# Fitting a helical minibinder to a PRC-barrel surface

How do you cover a greasy patch when it has charges around its rim? Our site, on a PRC-barrel domain-containing protein from Rhizorhabdus, presents a tyrosine and several isoleucines on its strands, with arginines and aspartates nearby. A binder has to bury the nonpolar groups while leaving the charged ones with either water or a partner.

Here is the target: MIRAAILSALAIPAAVFAQAEAPAIKTGMLVTSADGKRVGRIYDLDKKDGAVTAVQIIRDSRIIRISASTLTPAEKGLTTSLSSADVAKLK

And here is our starting binder, 88 residues long: MSKKERRRRLIKEFIRELERLVREVPEEDRRKLRRIIRKMRKAVDRGSLREIKRIYYELYEYVNDEVDNAELGEKFRKKIKEFERKVQ

Structure prediction before any mutation:
């Protein structure tokens, strides 16, 4: 005479806030390529609406720009998903 | 004072500031940095900001890649940014 009250787990569709917090990106941080080679330290930042969109690095006496979207945290700064060959192609 | 003379004066002041920072660099790296600064000093009379920029980019790159001291690199970066604001 007593109903078993079984609560079904509702699969709540994610209101997907699967945005990871953007990594802290600051001048002076070291950037390493995907294949483990030193790219350089961040000279300056490109920003749009307060968010860092790219980092500026001086290589071969020129500014190269690496998109912030390629950057992930590393022990000694940041890693870009670009290979050293990809970095060498930047103008 | 003309715009060209003001620029030349700012570059000379910038060079003096960079020379002071070189004194904070380990002895083994000073010779290369002084060579780069001498290149900039020779370029002053030509008055090309494009040439001066190429040279201080070479200097900054050496500080960060070969001296590899983030704090010193930041000091050089700050002096470069100050100079860039003044010559705008």
């Amino acid at each position: 005479m007593i109903r078993a009250a079984i609560l079904s787990a509702l699969a709540i569709p994610a209101a997907v806030f699967a945005q990871a917090e953007a990594p802290a990106i600051k001048t002076g941080m070291l950037v390493t390529s995907a294949d483990g080679k030193r790219v350089g330290r961040i000279y300056d930042l490109d920003k749009k609406d307060g968010a860092v969109t790219a980092v500026q690095i001086i290589r071969d006496s020129r500014i190269i720009r690496i998109s912030a979207s390629t950057l992930t945290p590393a022990e000694k700064g940041l890693t870009t998903s670009l290979s050293s060959a990809d970095v060498a192609k930047l103008k | 004072m003309s715009k060209k003379e003001r620029r030349r004066r700012l570059i000379k002041e910038f060079i003096r500031e960079l020379e002071r920072l070189v004194r904070e660099v380990p002895e083994e790296d000073r010779r290369k940095l002084r060579r780069i600064i001498r290149k900039m000093r020779k370029a002053v009379d030509r008055g090309s900001l494009r040439e001066i920029k190429r040279i201080y980019y070479e200097l900054y790159e050496y500080v960060n890649d070969e001296v590899d001291n983030a704090e010193l690199g930041e000091k050089f970066r700050k002096k470069i940014k100050e100079f860039e604001r003044k010559v705008q």

All the structures are computed, and calculation, not experiment, decides whether a change helps, hurts or preserves binding. Each trial makes substitutions in the best binder so far, which we call the template, and is compared with it.

At the start, binder helix 3 lays Tyr57 and Tyr60 against target Tyr43 and Ile58, while helix 4 also leans on Tyr43. At the edges, binder Asp65 and Asp68 pair with target arginines, and binder Lys81 pairs with target Asp44.

## Around target Tyr43

Trial 1 makes Tyr57→Phe and Lys81→His, and is predicted to weaken binding. Without the hydroxyl, the ring at 57 keeps its other neighbors but no longer reaches target Arg62. His81 gives up the salt bridge to target Asp44 and hydrogen-bonds to the backbone of target Tyr43, while binder Arg77 loses its own bond to that backbone. The exchange may be a poor one in this setting.

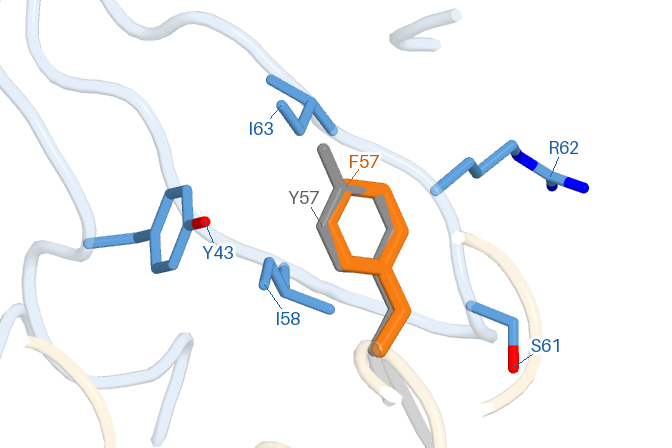
Tyr57→Phe beside target Tyr43, Ile58, Ser61, Arg62 and Ile63, with the old side chain gray, the new one orange and target residues blue. In every panel, a dashed line is a polar contact in that particular model; the description keeps to bonds found in a majority of the models.

Trial 2 combines Arg54→Val, Glu74→Lys, Arg77→Lys and Ile80→Leu. The calculation strongly disfavors it and cannot place the binder reliably. Arg54 and Glu74 only graze the target, whereas Arg77 and Ile80 rest on target Tyr43. Those last two swaps look conservative, but a change of reach or branching may matter against a ring.

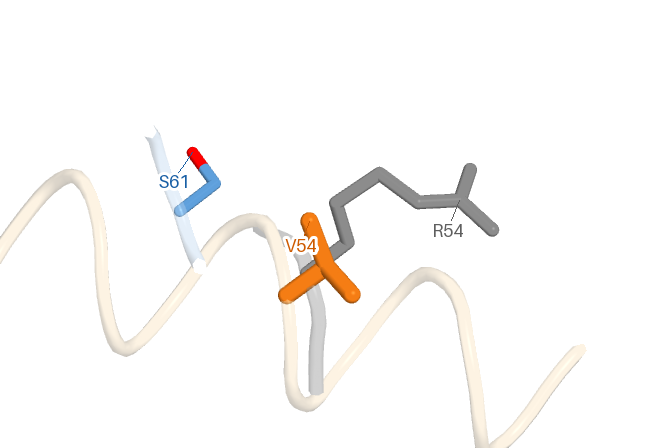
Arg54→Val near target Ser61, with the variant laid onto the template's pose.

With Glu58→Asn, Asp65→Ile and Lys81→Val, trial 3 is a much poorer predicted binder. Ile65 retains only a backbone hydrogen bond to target Arg38, and Val81 cannot pair with target Asp44. Binder Tyr57 also comes away from target Tyr43. Removing charge partners at both edges plausibly loosens the middle.

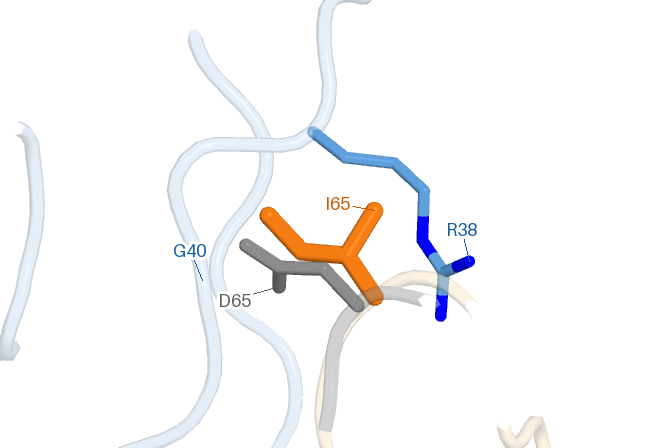
Asp65→Ile beside target Arg38 and Gly40.

Trial 4 brings Ile11→Leu, Tyr57→Phe and Asn64→Ser, and the predicted effect is positive. Phe57 packs as in trial 1, the smaller Ser64 keeps asparagine's contacts with target Arg38 and Arg41, and Leu11 lies off the interface. Helix 4 changes its grip: Ala70 meets target Arg41 and Glu74 hydrogen-bonds to target Thr27, while Ile80 and Glu84 ease off target Tyr43. We cannot assign the credit, and all three substitutions enter the template.

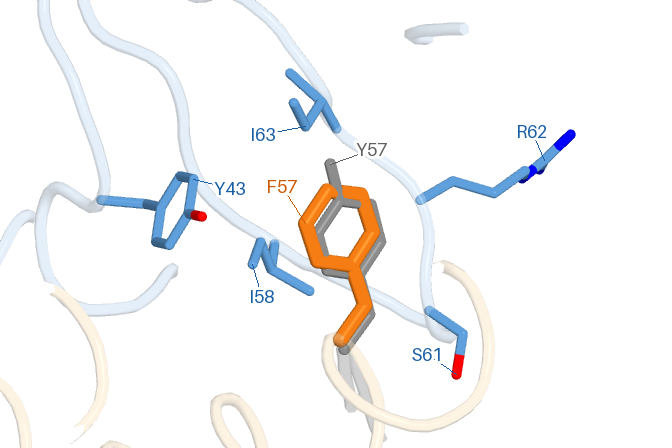
Tyr57→Phe against target Tyr43, Ile58, Ser61, Arg62 and Ile63.

## The face of helix 3 and its charged flanks

Trial 5 introduces Tyr60→Met, Asp65→Arg and Arg77→Ser. Predicted binding falls sharply, leaving no trustworthy pose. Consider what is removed: a ring on target Tyr43 and Ile58, an acid paired with target Arg38, and an arginine that now pairs with target Asp44. Arg65 would also bring positive charge toward positive charge.

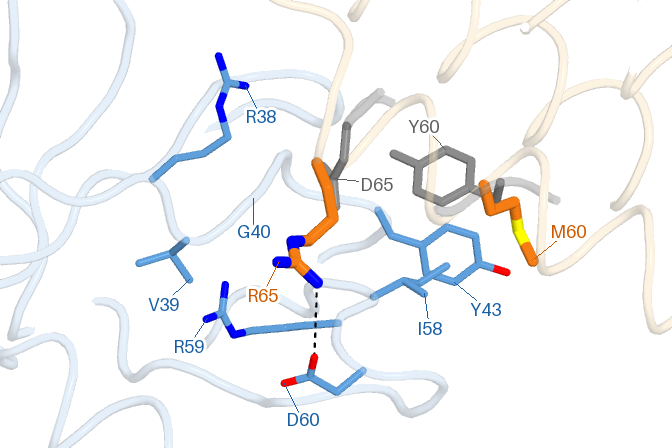
Asp65→Arg and Tyr60→Met, with target Arg38, Tyr43, Ile58 and their neighbors.

For trial 6, with Arg54→Tyr, Tyr60→Glu and Ile80→Trp, the predicted effect is negative. Both new rings only brush the target. Glu60 still lies against target Tyr43 and Ile58, probably an uncomfortable place for a carboxylate, which is costly to take out of water. Binder Phe57 also loses its packing on Tyr43.

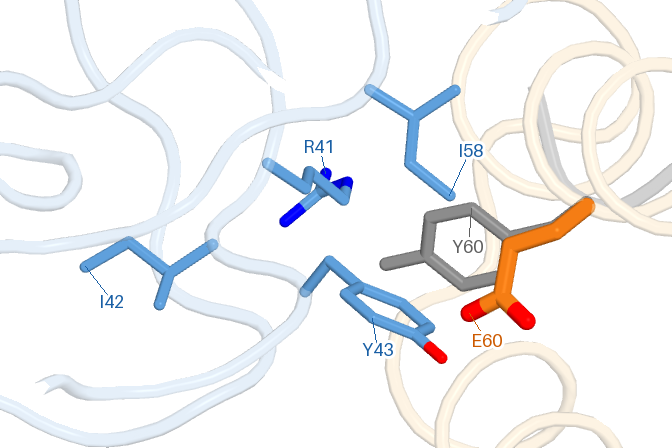
Tyr60→Glu beside target Arg41, Ile42, Tyr43 and Ile58.

Glu58→Gln, Tyr60→Val and Ala70→Asp make up trial 7, which is heavily disfavored by the calculation. With no dependable pose, we can only reason from the template. Valine may be too short to cover what Tyr60 covers, and aspartate may fit badly where Ala70 meets target Arg41, despite the opposite charges.

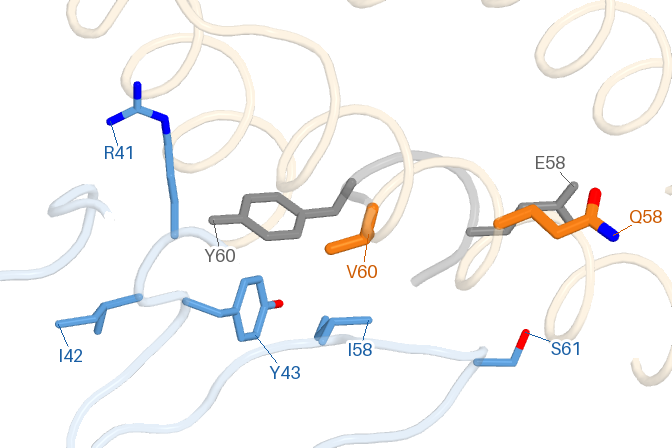
Tyr60→Val and Glu58→Gln near target Tyr43, Ile58 and Ser61.

Trial 8 tries Phe57→Trp, Tyr60→Phe and Asp68→Ser. It is predicted to weaken binding greatly, and its placement is uncertain. Both central positions stay aromatic, but tryptophan needs more room, and serine cannot reproduce the salt bridges from binder Asp68 to target Arg38 and Arg41.

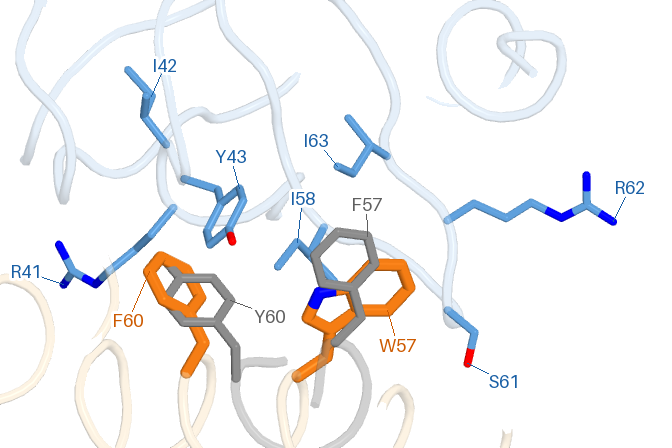
Phe57→Trp and Tyr60→Phe, with target Tyr43, Ile58, Ile63 and nearby residues.

In trial 9 we have Ser64→Ala, Asp65→His, Asp68→Asn and Arg77→His, giving a far poorer predicted binder without a settled pose. The acids facing target Arg38 and Arg41 disappear, as does the arginine facing target Asp44. The replacements at those positions are polar, but probably cannot stand in for full charges.

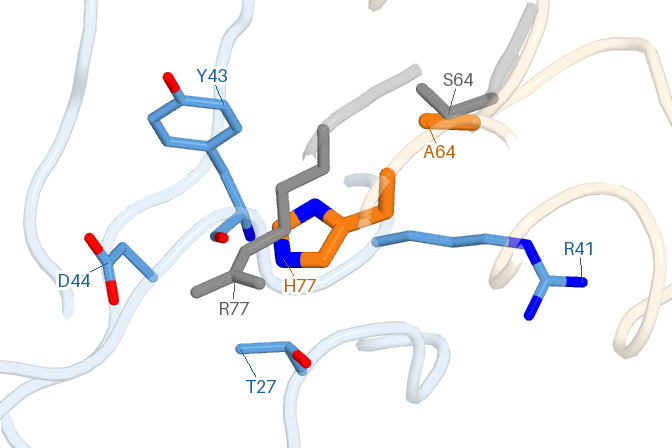
Arg77→His and Ser64→Ala near target Thr27, Arg41, Tyr43 and Asp44.

Trial 10 pairs Tyr60→His with Lys81→Asp, for a strongly negative predicted effect. Again the pose is unresolved. Histidine offers target Tyr43 and Ile58 a smaller, more polar ring, and Asp81 could turn an attraction to target Asp44 into repulsion.

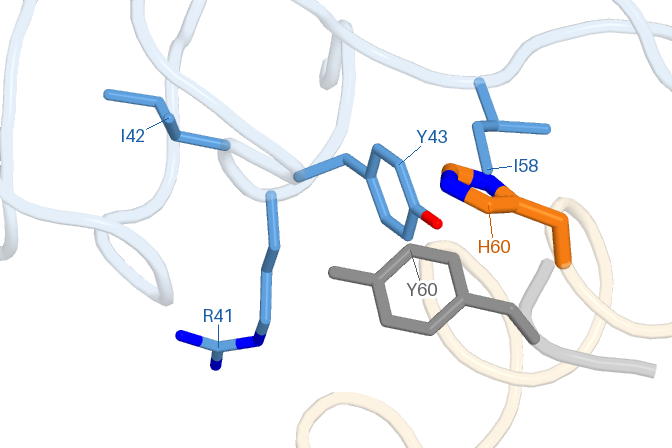
Tyr60→His near target Arg41, Ile42, Tyr43 and Ile58, with the variant laid onto the template's pose.

Next, trial 11 makes Glu58→Arg, Tyr60→Trp, Glu74→Asp and Arg77→Glu. The calculation disfavors it by a wide margin and finds no convincing arrangement. Glu77 reverses a charge next to target Asp44, Asp74 may fall short of target Thr27, and Trp60 may crowd the center.

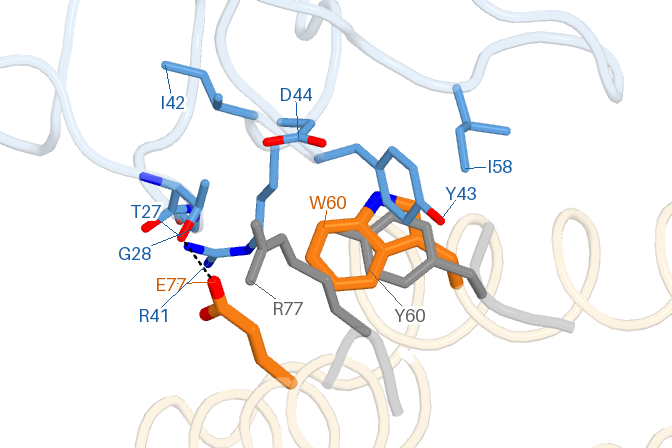
Tyr60→Trp and Arg77→Glu, with target Thr27, Tyr43, Asp44, Ile58 and their neighbors.

Trial 12, with Arg46→Asn, Arg54→Lys, Tyr60→Phe and Glu61→Val, is predicted to strengthen binding. Phe60 preserves the packing on target Tyr43 and Ile58, Lys54 settles against target Ser61, and Asn46 stays clear of the interface. Now look at binder position 61. Glutamate hydrogen-bonds to the target backbone but sits close to the like charge of target Asp60. Valine gives up those bonds and simply packs on target Ile58, so relief of repulsion may contribute. All four substitutions are carried forward.

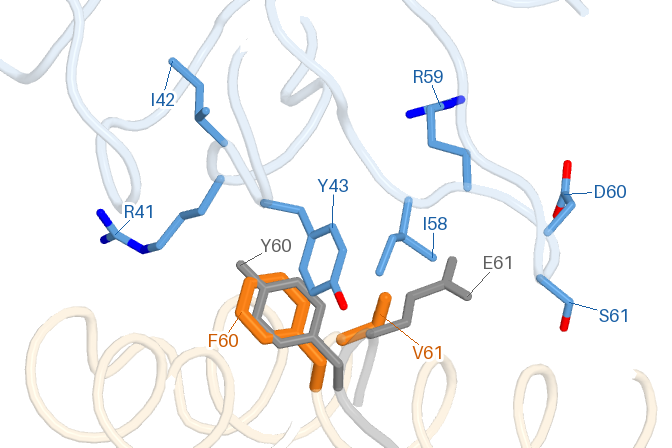
Tyr60→Phe and Glu61→Val beside target Tyr43, Ile58, Asp60, Ser61 and neighboring residues.

## Helix 4 and the packing beside it

Trial 13 makes Ile55→Glu and Lys81→His, and predicted binding is much weaker. The binder adopts a different pose, in which His81 has no lasting target contact to replace lysine's salt bridge with target Asp44. Position 55 has no steady contact before or after, so any effect there is probably indirect, perhaps through the binder's own packing.

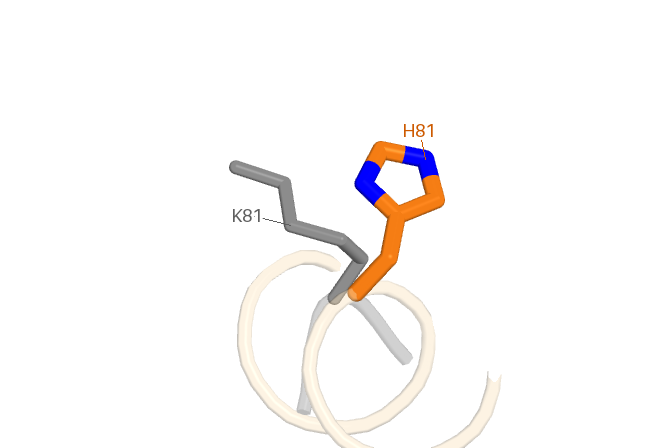
Lys81→His, with the old binder laid onto the new pose and no target residue close enough to draw.

Asp68→Gln and Glu84→Asp, in trial 14, are disfavored by the calculation. Gln68 lets go of target Arg38 and Arg41. Asp84 gains a hydrogen bond to target Tyr43 but lies near target Asp44, and binder Arg77 approaches target Arg41. Lost charge pairs and new like-charge neighbors may outweigh the added bond.

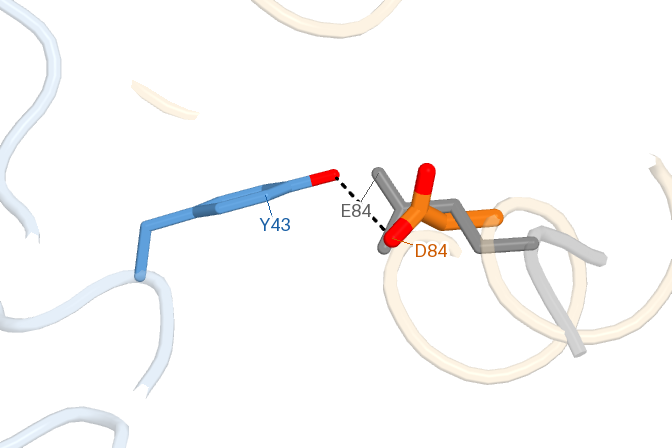
Glu84→Asp beside target Tyr43, with the old binder laid onto the new pose.

Trial 15 carries Lys12→Glu, Phe57→Leu and Lys81→Arg, and is a poorer predicted binder. Glu12 is away from the interface. Arg81 keeps the salt bridge to target Asp44 and adds contacts with target Thr27 and Tyr43. However, Leu57 misses target Ser61, and binder Asp68 loses its bridge to target Arg38. A well-connected residue evidently does not guarantee a better design.

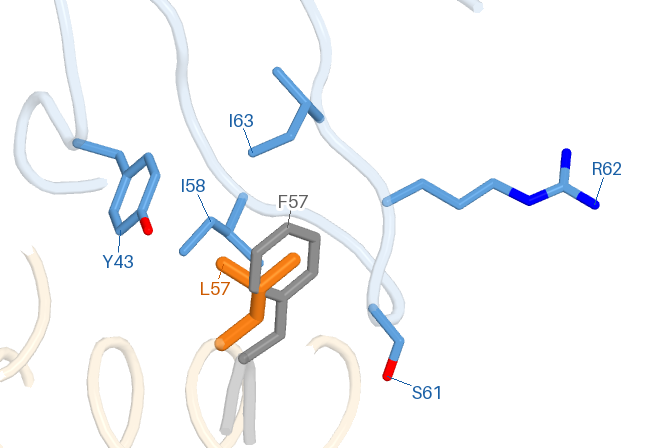
Phe57→Leu against target Tyr43, Ile58, Ser61, Arg62 and Ile63.

For trial 16, Phe57→Ile, Asp68→Gly and Lys81→Tyr, the predicted effect is strongly negative, with no reliable pose. These remove a central ring along with charge partners for target Arg38, Arg41 and Asp44, and any of those losses could contribute.

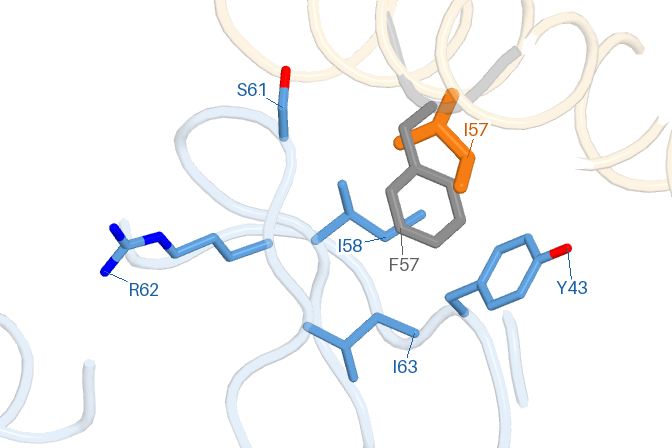
Phe57→Ile near target Tyr43, Ile58, Ser61, Arg62 and Ile63.

Trial 17, Lys54→Ala with Val61→Pro, is predicted to weaken binding substantially. Ala54 no longer reaches target Ser61. Pro61 still touches target Ile58, but proline lacks the backbone NH that a helix uses. Distortion of helix 3 could explain why binder Phe57 leaves target Tyr43 and binder Arg77 leaves target Asp44.

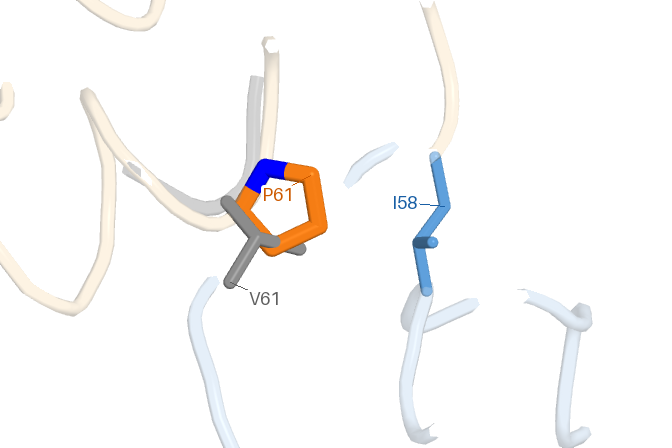
Val61→Pro beside target Ile58.

Trial 18 combines Gly47→Leu and Lys81→His, and is favored by the calculation. His81 trades the salt bridge to target Asp44 for packing on target Thr27 and Tyr43 and a hydrogen bond to the Tyr43 backbone. Binder Phe60 gains target Gly28 and Ile42, and binder Ser64 also meets Gly28, while several contacts with target Arg38 fade. Leu47, in a loop, has no steady target contact. His81 also appears in two disfavored variants, so its value seems to depend on context. Both substitutions join the template.

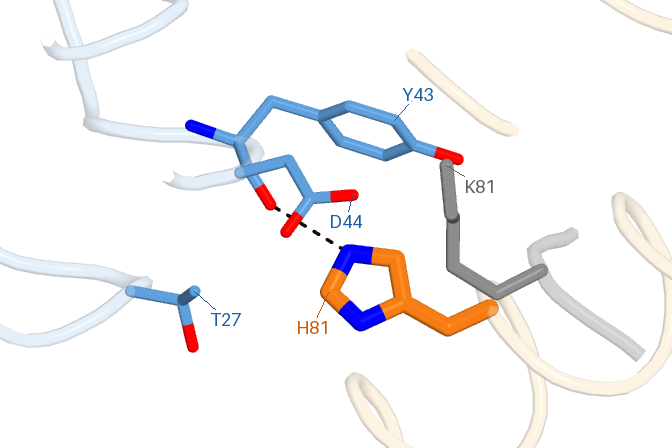
Lys81→His beside target Thr27, Tyr43 and Asp44.

Trial 19 makes Asp65→Glu, Glu74→Ser and Arg77→Leu, and the result is a far poorer predicted binder. Glu65 pairs with target Arg38 but no longer Arg41, and Ser74 loses a glancing contact with target Thr27. Leu77 packs on target Thr27 and Tyr43 instead of Gly28. Binder Asp68 regains its salt bridges, yet Phe57 slips off target Ser61 and Arg62, and Phe60 off target Gly28. Perhaps the edge charges cannot compensate for looser central packing.

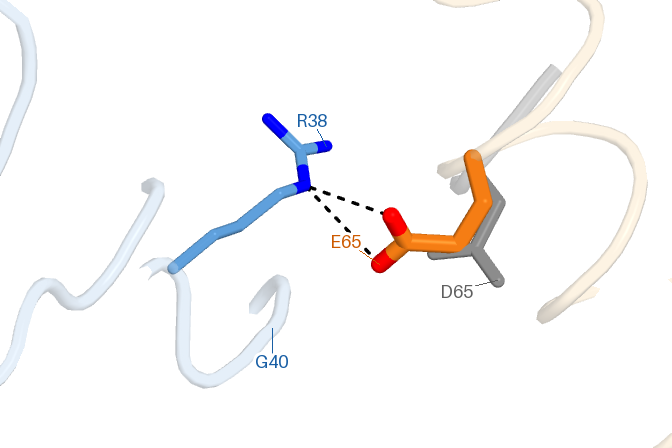
Asp65→Glu near target Arg38 and Gly40, with the old binder laid onto the new pose.

## The interface as a whole

The best design is the one from trial 18, which also inherits the substitutions of trials 4 and 12. It is a far better predicted binder than the start, and its interface is modelled with confidence.

Its sequence is: MSKKERRRRLLKEFIRELERLVREVPEEDRRKLRRIIRKMRKAVDNLSLREIKKIYFELFVYVSDEVDNAELGEKFRKKIHEFERKVQ

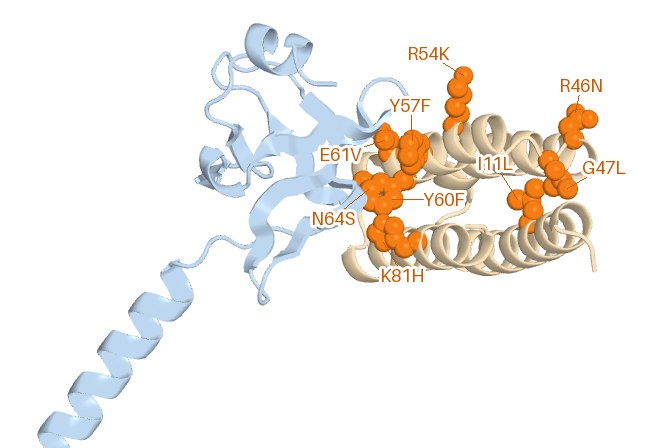
The whole final complex, with the target pale blue, the binder pale orange and side chains that differ from the start as orange spheres.

So what does this target want? Every trial changes several residues, so these are tendencies. At the center, the predictions favor phenylalanines at binder positions 57 and 60, covering target Tyr43 and Ile58 and extending to Ile63 and Ile42. Beside them they favor nonpolar Val61 on target Ile58 and small Ser64 against target Gly28 and Arg41.

At one edge, they favor binder Asp65, paired with target Arg38 and Arg41. At the other, binder Ile80, His81 and Glu84 surround target Tyr43, and binder Arg77 rests on target Gly28. Every variant replacing Asp65, Asp68 or Arg77 is disfavored, although Asp68 is not among the final contacts.

The predictions argue against tryptophan or non-aromatic side chains at 57 and 60, histidine at 60, proline within helix 3, and charge reversals at 65, 77 or 81. What they favor overall is a closely fitted aromatic center, with an acid facing the target's arginines.